The target is an ACT domain-containing protein from Baileyella intestinalis.

Target sequence: MRAIISVIGKDEIGILAKVSGLCAEKKANIVAVTQSVVEGYFSMTMIIQVEDMTCTIGELQNLLDERLPETKNRVMHEDIFYEMHRI

Starting binder: SERIFKEYIYLYKEVKKILKKYGAPVKDAKIRMKKFLKEFKKQFLPVILSGGDSPDEKEMIAYLRFVLFGRLFLFFLRKYLKKKKEAKNN

Predicted structure:
């Protein structure tokens, strides 16, 4: 069971460390990380395992917003994508 | 915006390629793209409309969200169809 973290902002310094540190605090295992920079914007997408996570996806979203107030953060459950593909 | 439209066309082509690769009906690409747009709007439209950012910043953030959501959409489509094909072969 997995979720996806998206972080978009202007300054990438320390973002990976902050997000991965929060994941470690909440026992979310990081499976994959992708980063890109487009026209001065930093974009990071992270896939995490949440079956042993000590908070909800909604709580993780709120914590990201508190700790990274300068970025646009989103946490999505992977089931969103499976439901789109089940036709 | 023009860059989001170009990304939509790219995603549509990629969906068709994936459907062909795994032997799924290519005609389903239209339905899959409609579901993509519906879910993208559900996830991001309220935040895009409510932001205090400049118009240029809003457009760039929307574009980056569209790109990342599209990449995830394609990634999970490949996983879904690969699983389905493997189940048929068993």
């Amino acid at each position: 069971m997995r979720a996806i973290i998206s972080v978009i902002g202007k300054d990438e310094i320390g973002i990976l460390a902050k997000v991965s540190g929060l994941c470690a605090e909440k026992k979310a295992n990081i499976v994959a990380v992708t980063q890109s920079v487009v026209e001065g914007y930093f974009s990071m997408t992270m896939i995490i395992q949440v079956e042993d996570m000590t908070c909800t996806i909604g709580e993780l979203q709120n914590l990201l917003d508190e700790r990274l107030p300068e970025t646009k953060n989103r946490v999505m459950h992977e089931d969103i994508f499976y439901e789109m593909h089940r036709i | 915006s023009e860059r989001i439209f170009k990304e939509y066309i790219y995603l549509y082509k990629e969906v068709k390629k994936i459907l062909k690769k795994y032997g799924a009906p290519v005609k389903d690409a239209k339905i899959r793209m409609k579901k993509f747009l519906k879910e993208f709007k559900k996830q991001f439209l309220p935040v895009i409309l409510s932001g205090g950012d400049s118009p240029d910043e809003k457009e760039m953030i929307a574009y980056l969200r569209f790109v990342l959501f599209g990449r995830l959409f394609l990634f999970f489509l490949r996983k879904y169809l690969k699983k389905k094909k493997e189940a048929k072969n068993n």

However plausible they look, the structures and binding effects described here are predictions, not measurements.

With the starting binder as our reference, is R32K+K79A+Y80E favourable or unfavourable for binding?

Result: Neither; it is predicted to be neutral, so the reference stays. The binder's Lys32 keeps the arginine's hydrogen bonds to target His85 but leaves Ile87. Ala79 removes a positive charge near target Arg2, while Glu80 gives up most of the tyrosine's packing. These effects may be small, or may cancel.

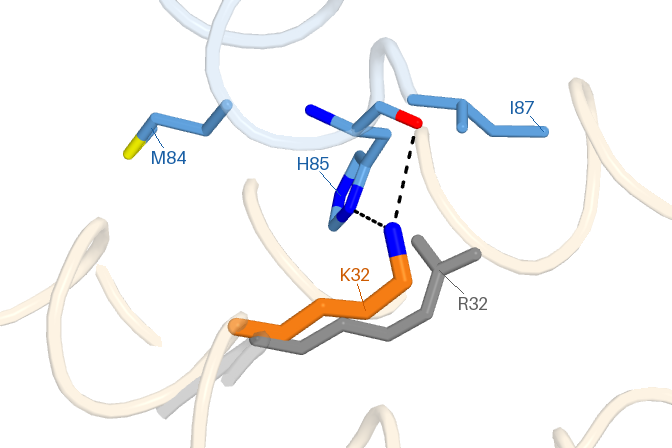
R32K beside target Met84, His85 and Ile87, with the old side chain gray, the new one orange and target residues blue. Here and below, any dashes link polar atoms that lie close in one sampled model; the text goes by what most predictions agree on, which may be fewer bonds.

D53E+I61V+L77Q: keep or toss?

Result: Toss; predicted binding is far worse. In the reference, binder Asp53 and Ile61 meet target Lys72 through a salt bridge and packing, and binder Leu77 rests against target His85. The variant cannot be placed reliably, so its contacts offer no explanation.

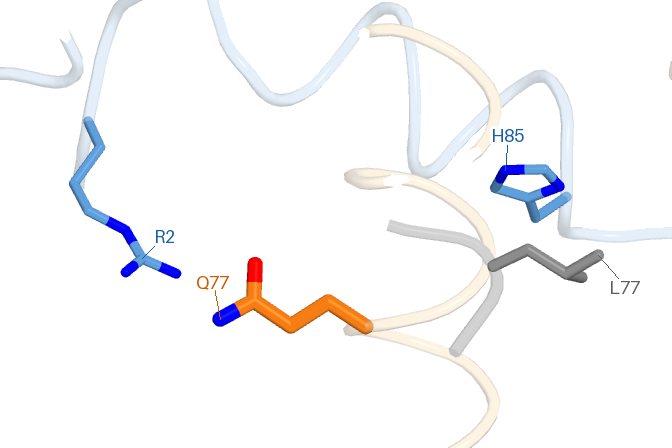
L77Q, overlaid on the reference pose, near target Arg2 and His85.

Say we build D28E+I31T+Q43R into the binder. Gain, loss or no real change?

Result: No real change is predicted, and the reference stands. Binder Glu28 and Thr31 lie against target Ile87. Arg43 loses the glutamine's side-chain hydrogen bond to target Arg74 but keeps the backbone one, suggesting that the side-chain bond is dispensable.

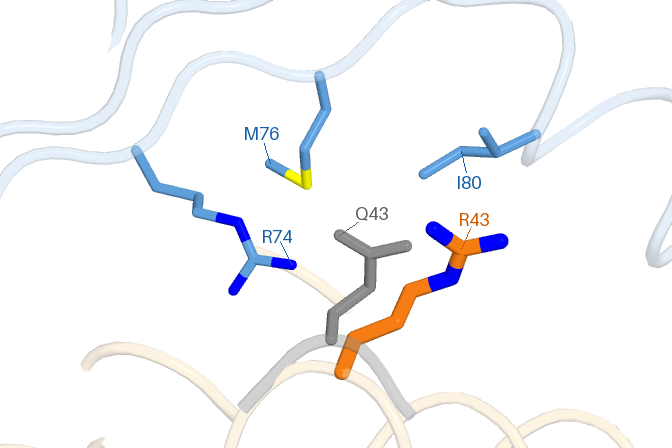
Q43R with target Arg74, Met76 and Ile80.

True or false: I31F+E39V+Y80T changes binding very little?

Result: False; modelled binding deteriorates. Binder Phe31 settles against target Ile87 and Val39 still meets target Met84, but Thr80 only grazes the surface that tyrosine covered. Binder Arg32 also loses its hydrogen bond to the backbone of target His85. Since Glu80 was tolerated, lost tyrosine packing is unlikely to be the whole story.

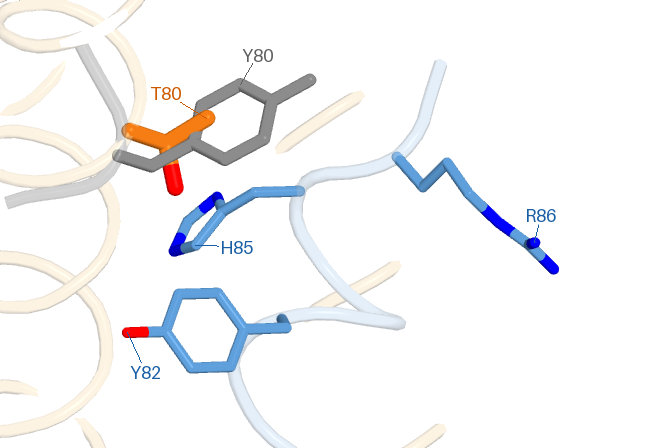
Y80T with target Tyr82, His85 and Arg86.

Does L64H+L68Y+L72Y gain or lose affinity against the reference?

Result: It loses a great deal of predicted affinity. These binder leucines cover target residues including Ile4, Ser6, Ile8, Val38 and Phe81. Bulkier, more polar rings may fit poorly there, though no dependable pose emerges to show it.

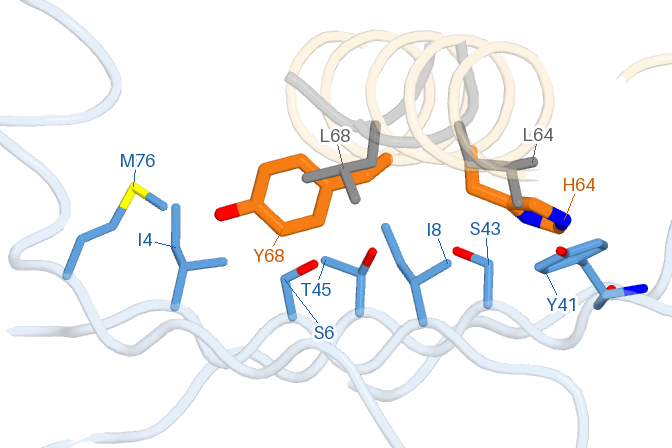
L64H+L68Y with target Ile4, Ser6, Ile8, Tyr41, Ser43, Thr45 and Met76.

Is R32P+L68M+F76M favourable or unfavourable?

Result: Unfavourable for predicted binding. Binder Pro32 lacks the arginine's hydrogen bonds to target His85, and proline may also strain its helix. Met68 shifts from target Ser6 to Thr45 and Met76. At binder position 76, methionine keeps target Glu78 and Phe81 but loses Ile4 and Tyr82. Any of these could contribute.

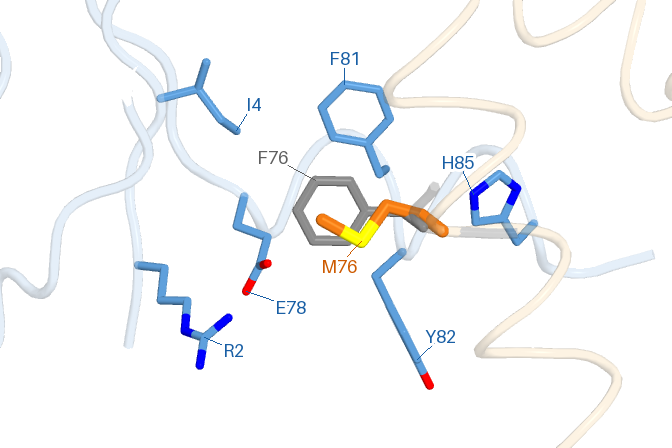
F76M with target Ile4, Glu78, Phe81 and Tyr82.

Should we keep or toss R3K+F69L+L77R?

Result: Toss; computed binding worsens sharply. The mutations replace binder Arg3, which pairs with target Glu39, Leu77, which meets target His85, and Phe69, which nestles among target Met76, Ile80, Phe81 and Met84. Leucine may underfill that hydrophobic patch, but the variant's placement is too uncertain to tell.

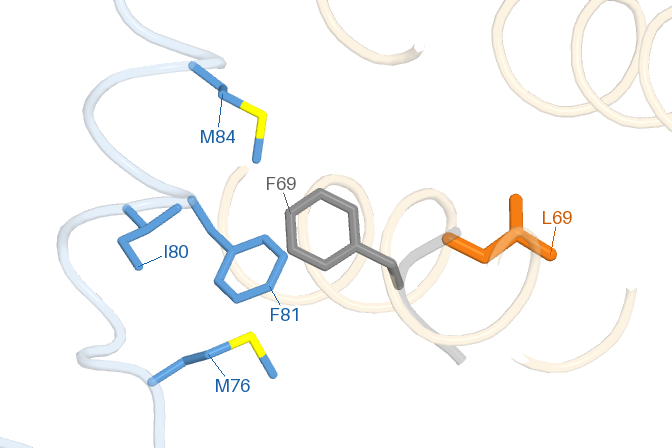
F69L, overlaid on the reference pose, with target Met76, Ile80, Phe81 and Met84.

Suppose the binder carries R3F+I31Y+V47I. Gain, loss or no real change?

Result: A predicted loss. Phe3 gives up the salt bridge to target Glu39, Tyr31 leans on target Ile87, and Ile47 stays peripheral. Binder Arg32 also drops a hydrogen bond to target His85. New polar contacts appear elsewhere but apparently do not compensate.

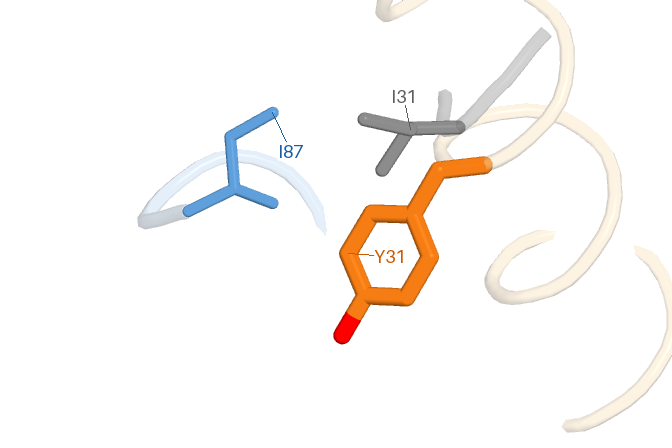
I31Y beside target Ile87.

True or false: F44W+R65K+F76L leaves binding much as it is?

Result: False; predicted binding falls steeply. Binder Trp44 trades target Met76 for Ser6, to which binder Lys65 now hydrogen-bonds. Leu76 loses target Ile4 and Tyr82, just as methionine did. That hints at a need for a ring at binder position 76, though neither variant isolates it.

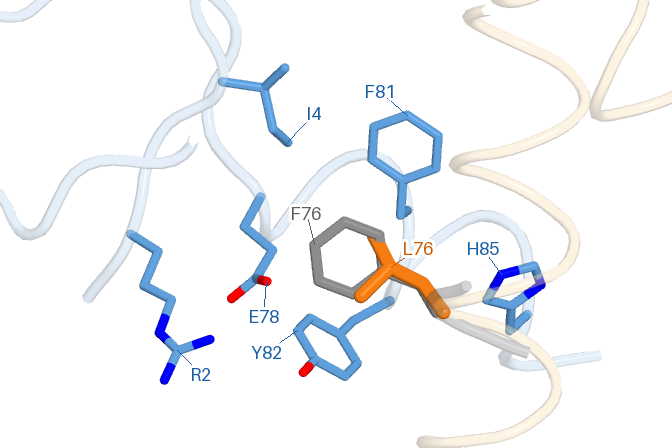
F76L with target Ile4, Glu78, Phe81 and Tyr82.

Does affinity rise or fall with F36M+E39R+F69L?

Result: It falls a long way in the prediction. In the reference, binder Glu39 and Phe69 press against target Met84, which Phe36 only brushes. No trustworthy pose is available for the variant, but F69L has now appeared in two large losses, making it a suspect.

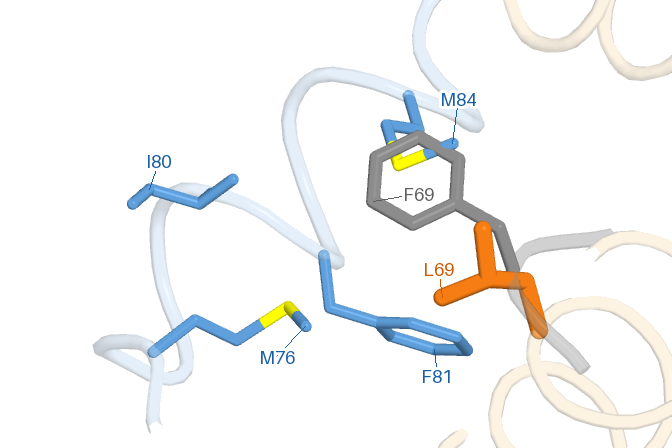
F69L with target Met76, Ile80, Phe81 and Met84.

Is E57K+M60S+L64A favourable or unfavourable?

Result: Strongly unfavourable for modelled binding. Binder Ser60 keeps target Tyr41 but loses Glu39, while Ala64 keeps target Ile8 and Val38 but loses Tyr41. Shorter side chains probably cover this surface less well, and the charge reversal at binder position 57 may add to the cost.

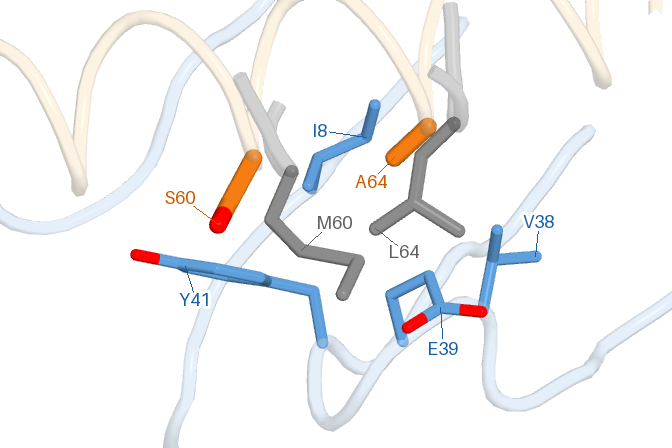
L64A+M60S with target Ile8, Val38, Glu39 and Tyr41.

Say we introduce R3Y+Q43D+F69W. Gain, loss or no real change?

Result: A large predicted loss. Binder Asp43 forms a salt bridge with target Arg74, but the earlier hydrogen bonds there disappear. Tyr3 forfeits the salt bridge to target Glu39, and neither Asp43 nor Trp69 retains contact with target Ile80. One new charge pair seems a poor trade.

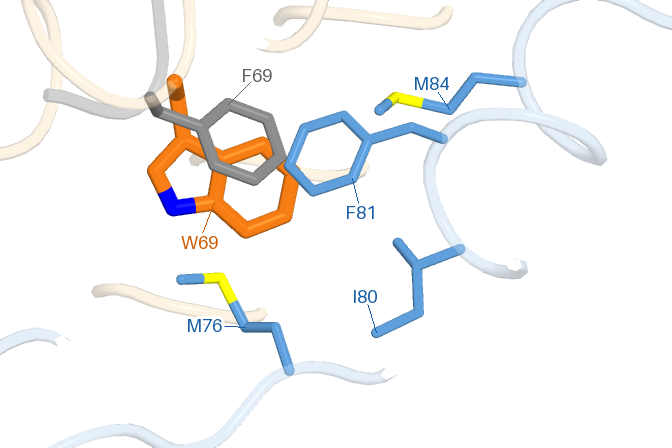
F69W with target Met76, Ile80, Phe81 and Met84.

True or false: M60K alone makes little difference?

Result: False; binding is predicted to weaken. Binder Lys60 still lies against target Glu39 and Tyr41, and even adds a salt bridge to that glutamate. Stripping water from the charges may cost more than pairing them returns. Elsewhere, binder Arg32 loses a hydrogen bond to target His85, and binder Phe44 leaves target Arg74.

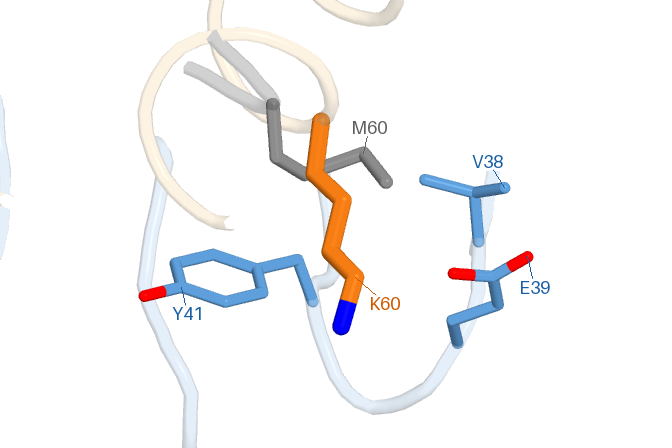
M60K with target Val38, Glu39 and Tyr41.

Does F76Y gain or lose affinity?

Result: It gains predicted affinity and becomes the reference. Binder Tyr76 keeps a ring against target Glu78, Phe81 and Tyr82 and adds a hydrogen bond to Glu78. A hydroxyl is a natural partner for a carboxylate, so the likely benefit is a new polar contact with most of the packing intact.

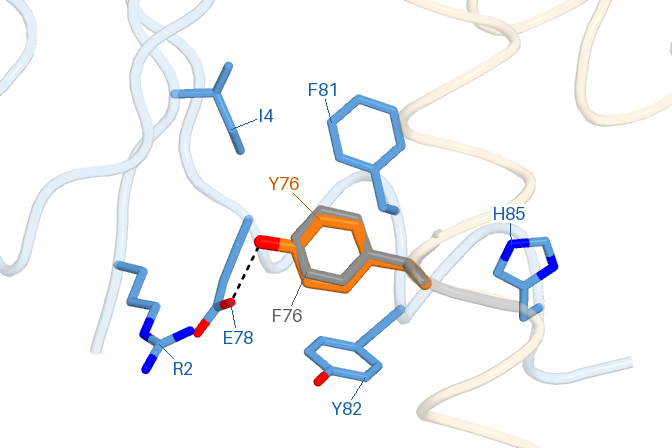
F76Y with target Ile4, Glu78, Phe81 and Tyr82.

I9K+R65F+L68Q, on top of F76Y: keep or toss?

Result: Keep; predicted binding improves, and this is the new reference. Where binder Leu68 simply rested on target Ser6, Gln68 hydrogen-bonds to Ser6, Ser43 and the backbone of Val7 and Met44. Binder Phe65 extends the arginine's contact with target Ile8 to Ser6 and Lys72, while Lys9 makes no lasting contact. An amide satisfying polar groups beside a well-packed ring is a plausible explanation, but the credit cannot be divided.

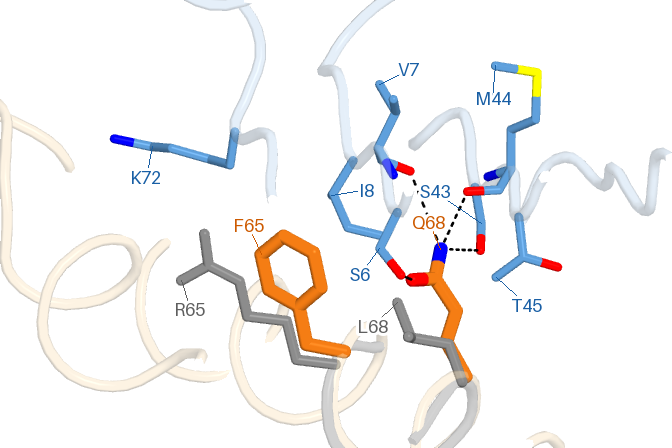
L68Q+R65F with target Ser6, Val7, Ile8, Ser43, Met44, Thr45 and Lys72.

Is E39A+L72A+Y80I favourable or unfavourable?

Result: Neither; the prediction is about level, and the mutations are not carried forward. Binder Ala39 still reaches target Met84, Ala72 keeps target Phe81 but not Ile4, and Ile80 keeps target Tyr82 and His85 but not Arg86. These positions appear to tolerate trimming.

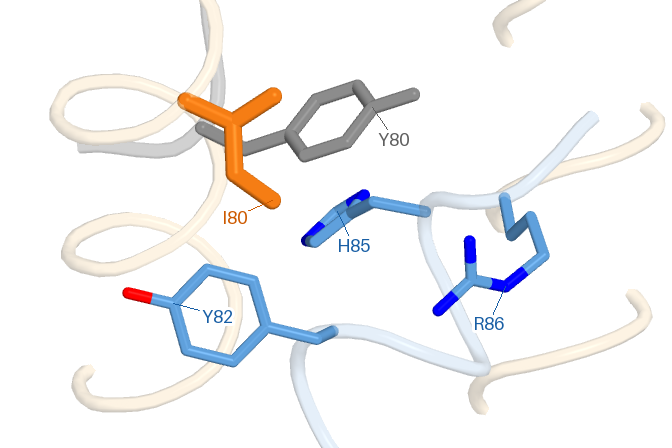
Y80I with target Tyr82, His85 and Arg86.

F36M by itself: keep or toss?

Result: Either; computed binding is essentially unaffected, so the reference stays. Like the phenylalanine, binder Met36 only skims target Met84. This points to E39R, F69L or both as the cause of the earlier F36M+E39R+F69L loss, although the reference has since changed.

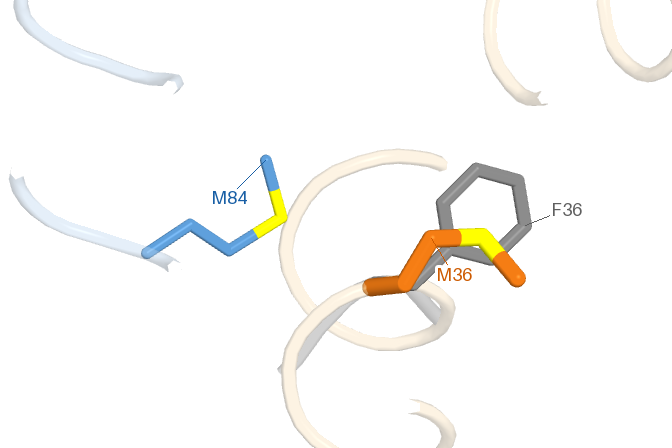
F36M beside target Met84.

The best design overall carries I9K+R65F+L68Q+F76Y. It is predicted to bind far better than the starting binder, with a confidently modelled interface.

Final binder: SERIFKEYKYLYKEVKKILKKYGAPVKDAKIRMKKFLKEFKKQFLPVILSGGDSPDEKEMIAYLFFVQFGRLFLFYLRKYLKKKKEAKNN

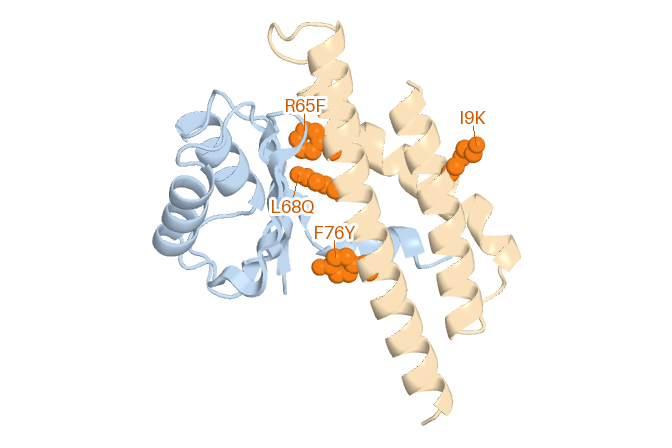
The final complex, with the target pale blue, the binder pale orange and the mutated side chains as orange spheres.

For this target, the predictions favour a binder whose third helix combines broad hydrophobic packing with well-placed, uncharged hydrogen-bonding groups. The clearest case is binder Tyr76, whose ring meets target Phe81 and Tyr82 while it hydrogen-bonds to Glu78. Gln68 facing the target's serines and strand backbone, and Phe65 over target Ile8, are supported as a package that also includes Lys9.

They also favour keeping binder Met60 against target Tyr41. With less certainty, because the evidence comes from combined mutations, they favour Phe69 in the target's Met76, Ile80, Phe81 and Met84 patch, Leu64 over target Ile8, Val38 and Tyr41, Arg3 paired with target Glu39, and arginine or lysine at position 32 to hydrogen-bond with target His85. Binder positions 36, 39, 72, 79 and 80 accept at least some substitutions.

The changes to avoid are lysine at binder position 60 and, more tentatively, shrinking positions 60 and 64, removing the ring at 76 or replacing Phe69. An added salt bridge is no guarantee of better predicted binding.